# A nanobody against a phage tail assembly chaperone

The starting design was a nanobody (VHH) of 114 residues, modelled against a largely helical surface of its target, the phage tail assembly chaperone protein (E, or 41 or 14) from Aquificae. Every structure and outcome described here was computed, and none was measured.

Target sequence: MEYQLIEPFEYEGQKVEKCTIKKTQVKVIDRIKAKTEAKSVFGTEEGDGFLLCLINRLCDFGVKIPSLELAEKLSAEDLDNIAMKVMGIDEDFLQYLAKNSDNSQK

Starting nanobody: DVQLQESGGGLVQAGGSLRLSCAASGSILSFLVLGWWRQAPGKEREFVARIILFNKIELADSVKGRFTISIDSAENTLALQMNRLKPEDTAVYYCFAYDSGAYWGQGTQVTVSS

This is the structural model for those sequences.
Amino acid sequence: MEYQLIEPFEYEGQKVEKCTIKKTQVKVIDRIKAKTEAKSVFGTEEGDGFLLCLINRLCDFGVKIPSLELAEKLSAEDLDNIAMKVMGIDEDFLQYLAKNSDNSQK
Amino acid sequence: DVQLQESGGGLVQAGGSLRLSCAASGSILSFLVLGWWRQAPGKEREFVARIILFNKIELADSVKGRFTISIDSAENTLALQMNRLKPEDTAVYYCFAYDSGAYWGQGTQVTVSS
């Protein structure tokens, strides 16, 4: 799955204009590894640092970029959009959760 | 397991404000989706506001410009600031959280009188 960056950037003389999502299912080990790296690099296992490390593990930017440098170059909007695609969080998913978790209350 | 508890509901006059809070038994920042839904008597539960992946805020059209959703990490709570309340905002408001399972609070009543 390809995603076109809203704000392309350069890294080591290469223009980064898109990323390819390599995994369509995020496994528990992927989250654990991303949290571990985020704690080491950004001092926290949560928030944008976690999302950045997760997408850097699961996406191909056409060049290998260390997570700290990716955090400095990637726009916040692109981070959010890529993270939602990687995690499978969209309107249909959210409506499914509300409907299915709601059935016992009706 | 996660427990969610709403507070801050009550009776308020039209044009007034209320602030709802939702306390979580675990870290509020561990959830991938946090939000508020509401249900008026005889109606289906409807979406009000949510935060997706810590940053993406979405609001129902009917509350845009009047309601604000936020996380208070120091208090470990999700908040809903409701301003310029209208009688049509009268409902039970439910806190919602998702990490790998979906969790709902018990609800807090908001009643807006004319």

Residues are numbered sequentially along each chain, not by an antibody scheme. In the binder's CDR2 loop, Leu53 lay against target Leu51, Ala83, Met84 and Ile89, Phe54 covered target Gly47 and Leu51, and Asn55 hydrogen-bonded to target Asp48. Binder Arg50 formed a salt bridge with target Glu91, which also lay near the like charge of binder Glu58.

From CDR1, Leu32 met target Met87, and Val33 met target Ile89 and Leu94. The binder's CDR3 residues Phe96 and Tyr98, with framework Trp37 and Trp104, lined the target helix from Phe93 to Ser101. All edits were made in the binder.

## The CDR2 tip and CDR3

Round 1 combined Phe54Trp, Tyr98Trp and Asp99Asn, and predicted binding was stronger than for the starting design. Trp54 kept the contacts with target Gly47 and Leu51 and extended to Glu46 and Phe50. Binder Trp98 added target Ile89 to Phe93 and Leu97, while Asn99 gave up the aspartate's faint contact with target Arg31. The larger rings plausibly buried more surface, although no single edit could be credited. All three were carried forward.

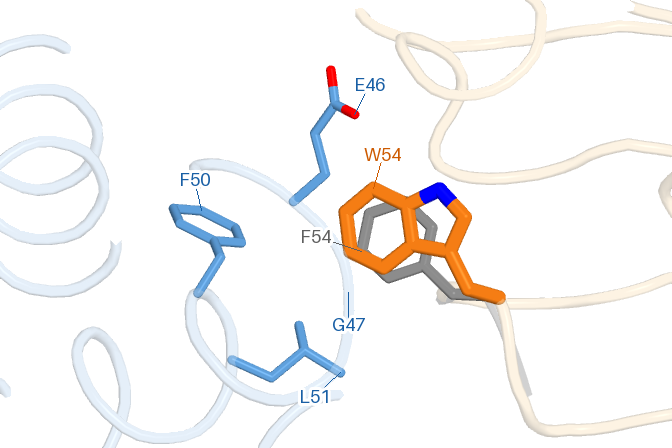
Phe54Trp beside target Glu46, Gly47, Phe50 and Leu51, with the old side chain in gray, the new one in orange and target residues in blue. In every panel, a dashed line is a polar contact in that particular model; a bond that most other predictions lack is treated as absent in the text.

In round 2, Asn55Arg raised predicted affinity above that of the best design so far. The asparagine had hydrogen-bonded to target Asp48 and Asp80, and arginine formed salt bridges with both. A positive side chain between these carboxylates apparently outweighed some lost packing by binder Ile52 and Leu53. Arg55 was kept.

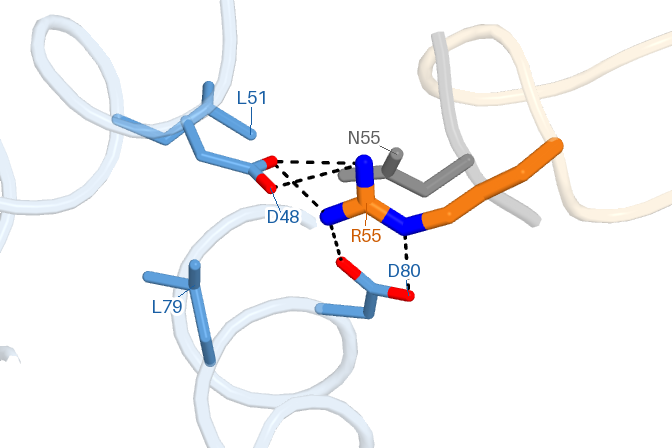
Asn55Arg with target Asp48, Leu51, Leu79 and Asp80.

Round 3 introduced Leu53Phe and Ser100Glu, and the variant scored far above the best design so far. Leu53 had by then rested only on target Leu51 and Asp80, whereas phenylalanine also reached Ala83, Met84, Met87 and Ile89. Binder Ser100 had grazed target Arg31, and glutamate lay against it in a salt bridge. Both the filling of a hydrophobic patch and the new charge pair could have contributed, and both edits were retained.

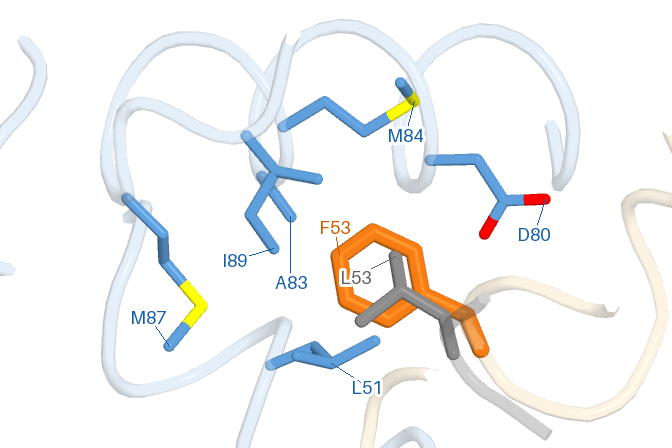
Leu53Phe among target Leu51, Asp80, Ala83, Met84, Met87 and Ile89.

## The surfaces around target Leu97 and Leu51

Round 4 paired Phe96Arg with Ala102Ser and was predicted to be very damaging. Arg96 still lay against target Leu97 and hydrogen-bonded to its backbone, while Ser102 lost a marginal contact with target Ser101. Binder Arg50 lost its salt bridge to target Glu91, and binder Trp104 left target Ala98. A charge may have been a poor substitute for a ring on this nonpolar surface. The round 3 design remained the best so far.

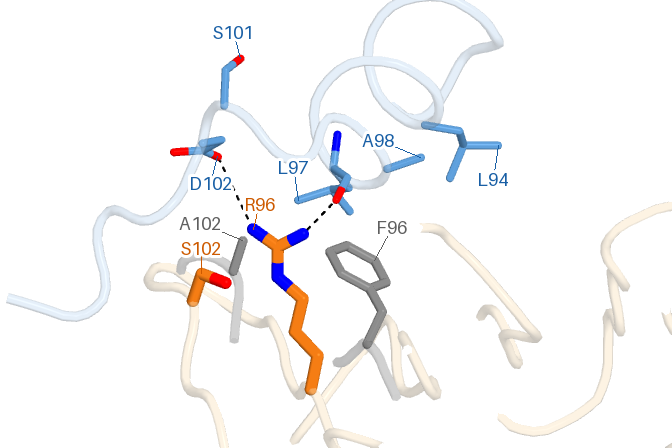
Phe96Arg and Ala102Ser beside target Leu94, Leu97, Ala98, Ser101 and Asp102.

With Leu32Phe, Ile52Val and Phe53Leu in round 5, predicted affinity fell. Phe32 added target Phe50 to Met87, and Val52 stayed on target Met84, but Leu53 no longer reached target Ala83, Met87 or Ile89. That lost coverage was a likely cost, though it was not isolated. None of the edits was kept.

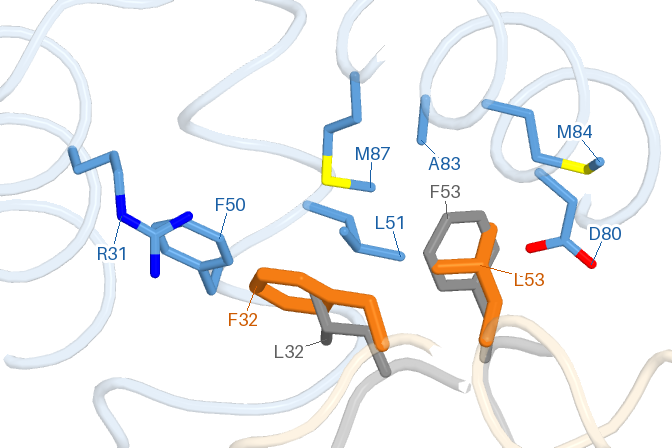
Phe53Leu and Leu32Phe with target Phe50, Leu51, Asp80, Ala83, Met84 and Met87.

Round 6 tested Trp54Tyr alone, and predicted binding was much weaker. Tyrosine held on to target Gly47 but lost Leu51. An aromatic ring as such was evidently insufficient, and the broader indole seemed better able to span the glycine and the nearby leucine. Trp54 stayed.

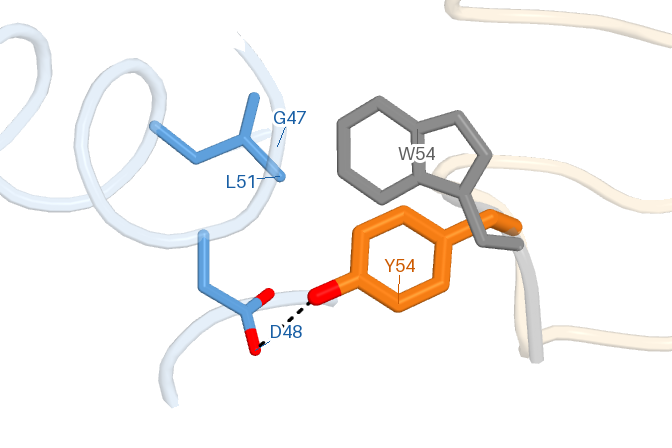
Trp54Tyr beside target Gly47, Asp48 and Leu51.

Round 7 joined Leu32Phe to Phe96Arg and scored below the best design so far. Phe32 gained target Phe50 and Leu51, and Arg96 hydrogen-bonded to the backbone of target Asn100 while remaining on Leu97. Against these gains, binder Arg50 again lost its bridge to target Glu91, and binder Trp104 its contact with target Ala98. The pair was dropped.

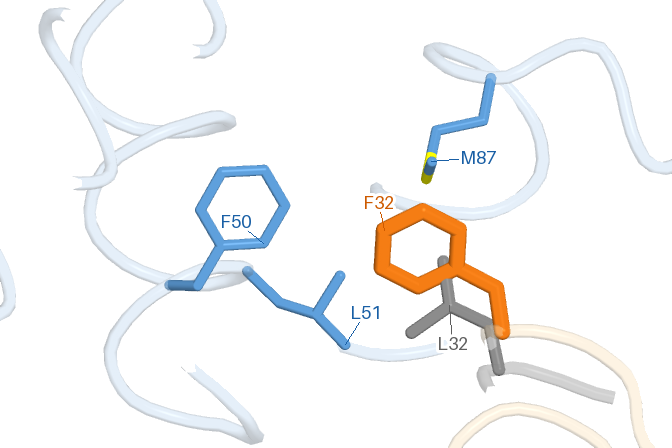
Leu32Phe with target Phe50, Leu51 and Met87.

## CDR2 and the neighbouring CDR1 loop

The edits of round 8, Arg50Ile, Trp54Phe and Ala102Leu, were expected to reduce affinity greatly and were discarded. Ile50 could not pair with target Glu91 and only brushed Leu94, and Phe54 lost target Leu51, as tyrosine had. Leu102 found target Leu97, but binder Trp104 lost its packing on target Ala98 and its hydrogen bond to Ser101. The cost could have come from any of these sites.

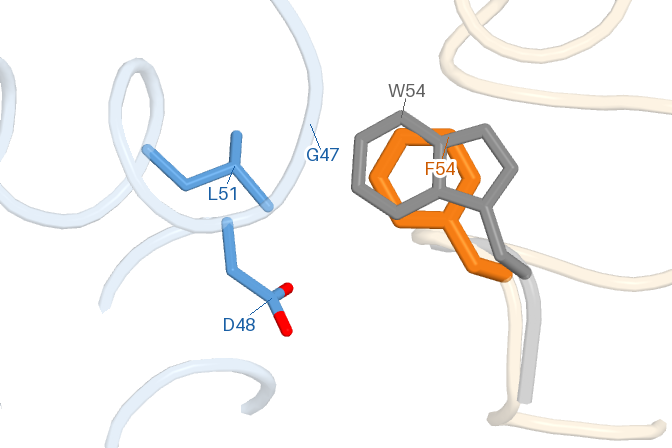
Trp54Phe beside target Gly47, Asp48 and Leu51.

Round 9 brought Leu29Asn, Arg50Tyr and Arg55Asn, and predicted affinity fell sharply. Binder position 29 remained at the fringe of target Glu46. Tyr50 preserved the packing on target Leu94 without the bridge to Glu91, and Asn55 left only a faint contact with target Asp80 in place of the bridges to Asp48 and Asp80. Lost charge pairing was the likeliest explanation, and the variant was set aside.

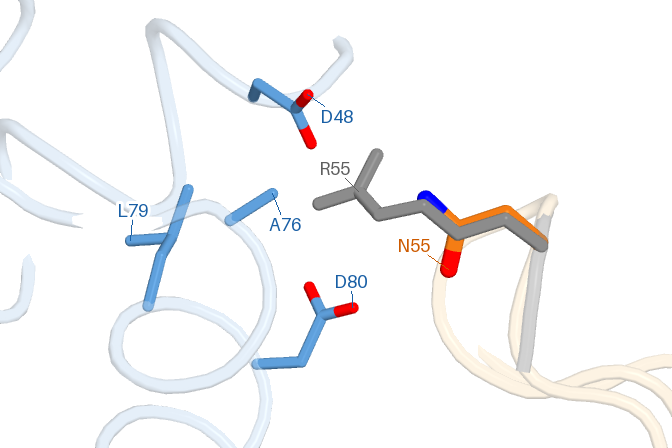
Arg55Asn with target Asp48, Ala76, Leu79 and Asp80.

Ser30Asn, Phe53Tyr and Trp54Pro, in round 10, scored far below the best design so far. The variant could not be placed reliably on the target, so its contacts offered no explanation. On chemical grounds, proline removed the indole and constrained the loop, and tyrosine added a hydroxyl where the target was mostly nonpolar. Nothing was carried forward.

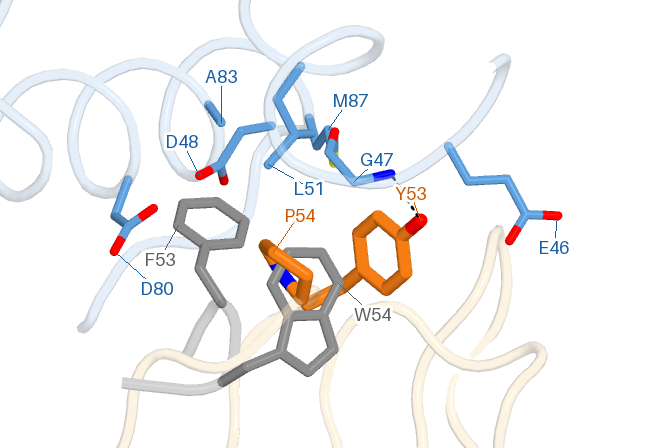
Phe53Tyr and Trp54Pro with target Glu46, Gly47, Leu51, Asp80, Ala83 and Met87.

Round 11 made the single edit Val33Ile, which was predicted to be damaging. Isoleucine touched target Ile89 and Leu94 just as valine had, so the contacts did not account for the result. There may have been little room for the extra carbon. Valine was retained.

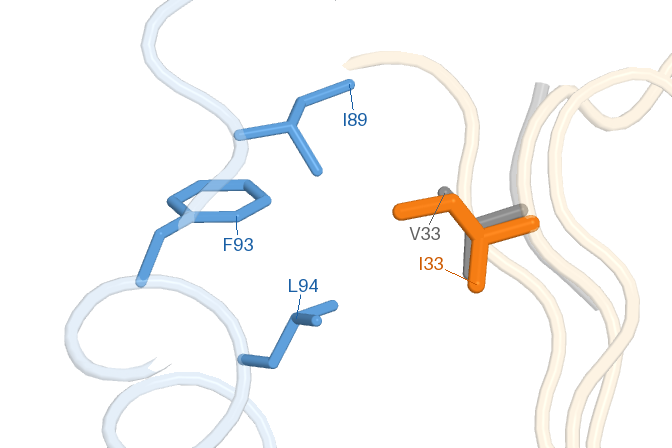
Val33Ile beside target Ile89, Phe93 and Leu94.

## The hydrophobic contacts across the three loops

In round 12, Phe53Leu and Phe96Arg together made predicted binding much weaker. Leu53 withdrew from target Ala83, Met87 and Ile89, and Arg96 exchanged packing on target Leu97 for a hydrogen bond to its backbone. The bridge from binder Arg50 to target Glu91 also disappeared. Nonpolar contact had thinned in both CDR2 and CDR3, and neither edit was kept.

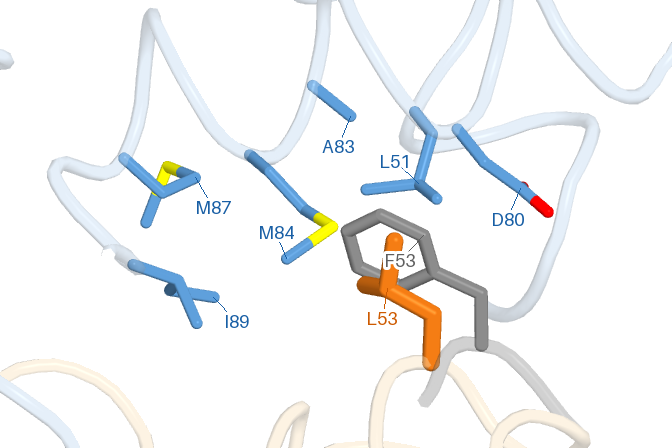
Phe53Leu among target Leu51, Asp80, Ala83, Met84, Met87 and Ile89.

Round 13 isolated Phe96Arg, and it scored far below the best design so far. Arginine touched target Leu97 and hydrogen-bonded to the backbone of target Leu97 and Asn100, while binder Trp104 lost its hydrogen bond to target Ser101. Binder Arg50 kept its salt bridge this time, so the penalty did not require that loss. The new hydrogen bonds probably failed to repay the cost of removing a ring and partly burying a charge. Phe96 stayed.

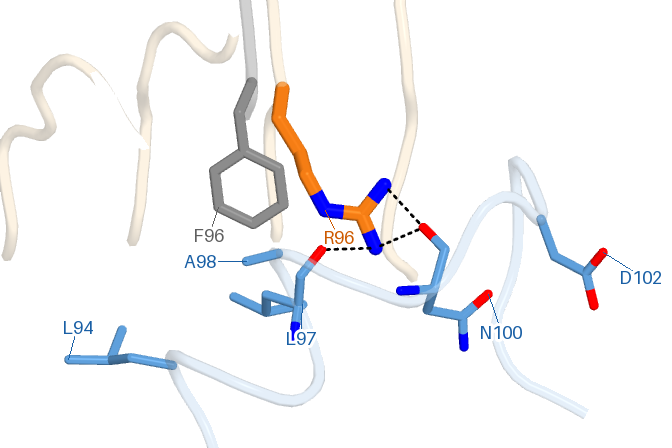
Phe96Arg with target Leu94, Leu97, Ala98, Asn100 and Asp102.

Round 14 combined Leu34Met, Phe53Leu and Trp54Phe, a set that was predicted to be highly damaging and was not adopted. Binder position 34 had no lasting target contact in either form. Leu53 lost target Asp80, Met87 and Ile89, and binder Trp98 also left target Ile89. Phe54 kept both target Gly47 and Leu51 here, so merely touching them did not rescue a CDR2 tip with smaller side chains.

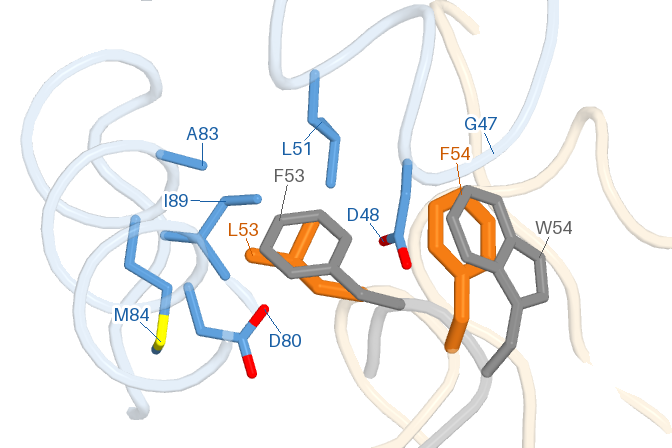
Phe53Leu and Trp54Phe with target Gly47, Leu51, Asp80, Ala83, Met84 and Ile89.

With Ile52Val and Phe96Arg in round 15, predicted affinity fell steeply. Val52 left target Met84 and only skimmed Ile89 and Leu94. Arg96 repeated its backbone hydrogen bonds, and binder Trp104 again lost its bond to target Ser101. Because Phe96Arg alone had carried a large penalty, the rejected pair revealed little about valine.

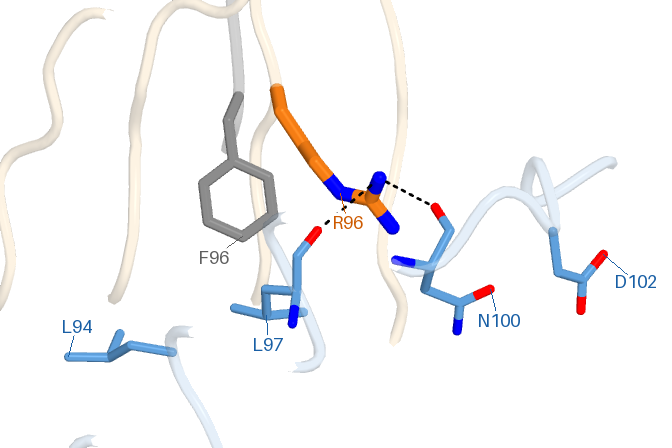
Phe96Arg beside target Leu94, Leu97, Asn100 and Asp102.

Round 16, with Leu32Phe and Ala102Ser, was expected to reduce affinity. Phe32 again spread onto target Phe50 and Leu51, and binder Ser27 hydrogen-bonded to target Glu46. Ser102 scarcely reached target Leu97, however, and binder Trp104 lost its packing on target Ala98 and its bond to Ser101. The losses along the helix may have outweighed the gains in CDR1, and both edits were left behind.

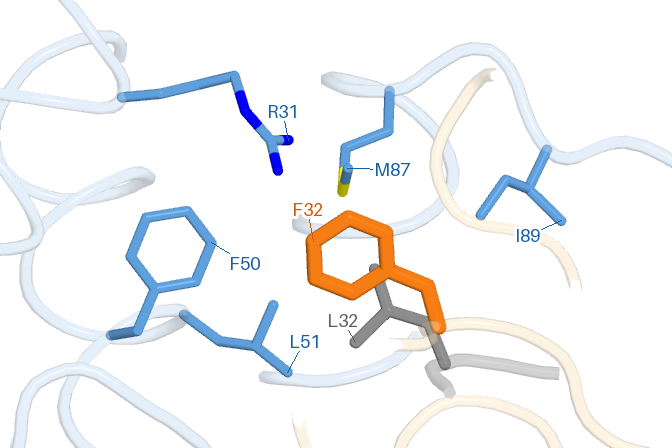
Leu32Phe with target Arg31, Phe50, Leu51, Met87 and Ile89.

## The surface around target Asp80 and Met84

Round 17 introduced Arg50Val, Phe53Gly and Arg55Tyr, and predicted binding was far weaker. No dependable bound arrangement emerged. The edits had removed the charges that paired with target Glu91, Asp48 and Asp80, along with the ring that covered the patch around target Met84, which plausibly left CDR2 with little to hold it. The variant was dropped.

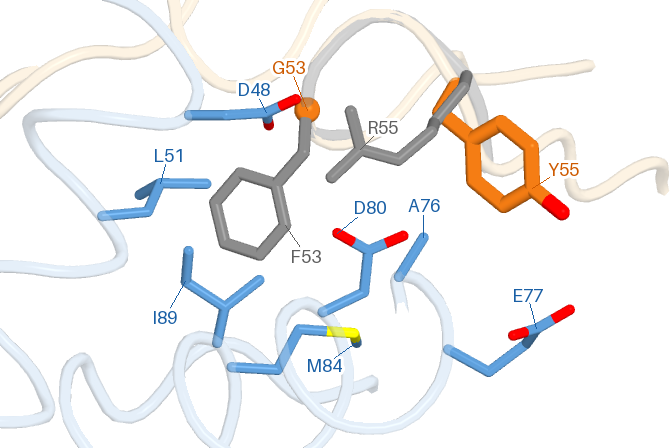
Phe53Gly and Arg55Tyr, laid onto the earlier design's pose, with target Asp48, Leu51, Asp80, Met84 and Ile89.

Ser30Arg, Phe53Trp and Lys56Ile, in round 18, scored far below the best design so far and were not kept. Here too the placement was too uncertain for contacts to be read. Tryptophan may have been too bulky for the site that phenylalanine occupied, but the other edits could equally have been responsible.

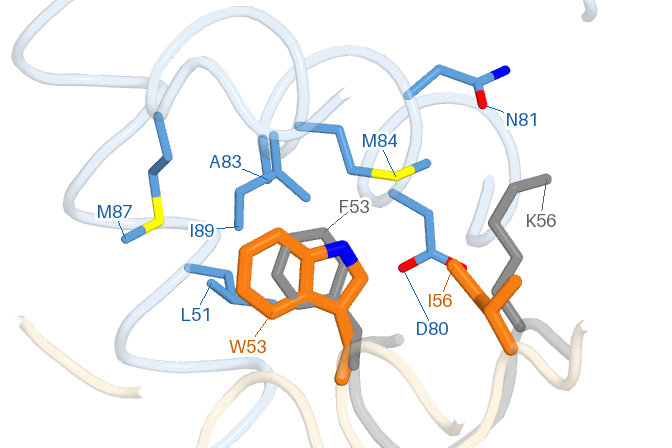
Phe53Trp and Lys56Ile with target Leu51, Asp80, Asn81, Ala83, Met84, Met87 and Ile89.

In round 19, Lys56Phe lowered predicted affinity. Both side chains rested on target Met84, so the contacts left the difference unexplained. Lysine's charge and flexibility may have better suited a site near target Asp80, and it was retained.

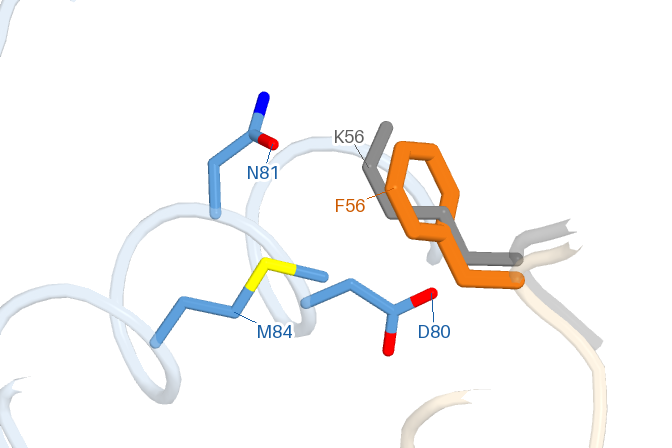
Lys56Phe beside target Asp80, Asn81 and Met84.

## The whole interface

The best design overall came from round 3 and carried Leu53Phe, Phe54Trp, Asn55Arg, Tyr98Trp, Asp99Asn and Ser100Glu. It scored far above the starting design, and its interface was predicted with moderate confidence.

Final nanobody: DVQLQESGGGLVQAGGSLRLSCAASGSILSFLVLGWWRQAPGKEREFVARIIFWRKIELADSVKGRFTISIDSAENTLALQMNRLKPEDTAVYYCFAWNEGAYWGQGTQVTVSS

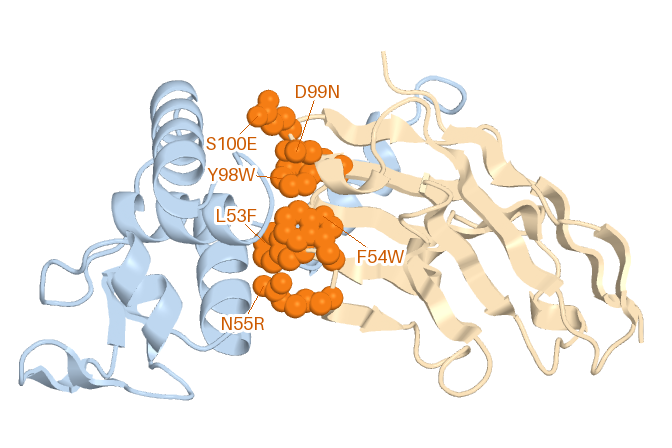
The whole final complex, with the target in pale blue, the binder in pale orange and the side chains that differ from the start as orange spheres.

The predictions favored an aromatic core on the binder: Phe53 on the target patch formed by Leu51, Ala83, Met84, Met87 and Ile89, Trp54 across target Gly47 and Leu51, Phe96 on target Leu97, and Trp98 over target Ile89, Phe93 and Leu97. Around it they favored complementary charges, with binder Arg55 between target Asp48 and Asp80, binder Arg50 at target Glu91, and binder Glu100 at target Arg31. The binder's framework extended the interface through Trp37 and Trp104 on the target helix and Arg45 at target Asp102. Single edits supported binder Val33, Trp54, Arg55, Lys56 and Phe96, while the other preferences rested on combined edits or on contacts alone.

The predictions disfavored arginine at binder position 96, tyrosine at 54, isoleucine at 33 and phenylalanine at 56, as well as every combination that replaced Arg50, Phe53, Trp54 or Arg55. Extra contacts, such as those of binder Phe32, brought no net predicted gain in the combinations tried. The favored binder kept its large rings on the target's nonpolar patches and placed its charges mainly where the target offered an opposite one.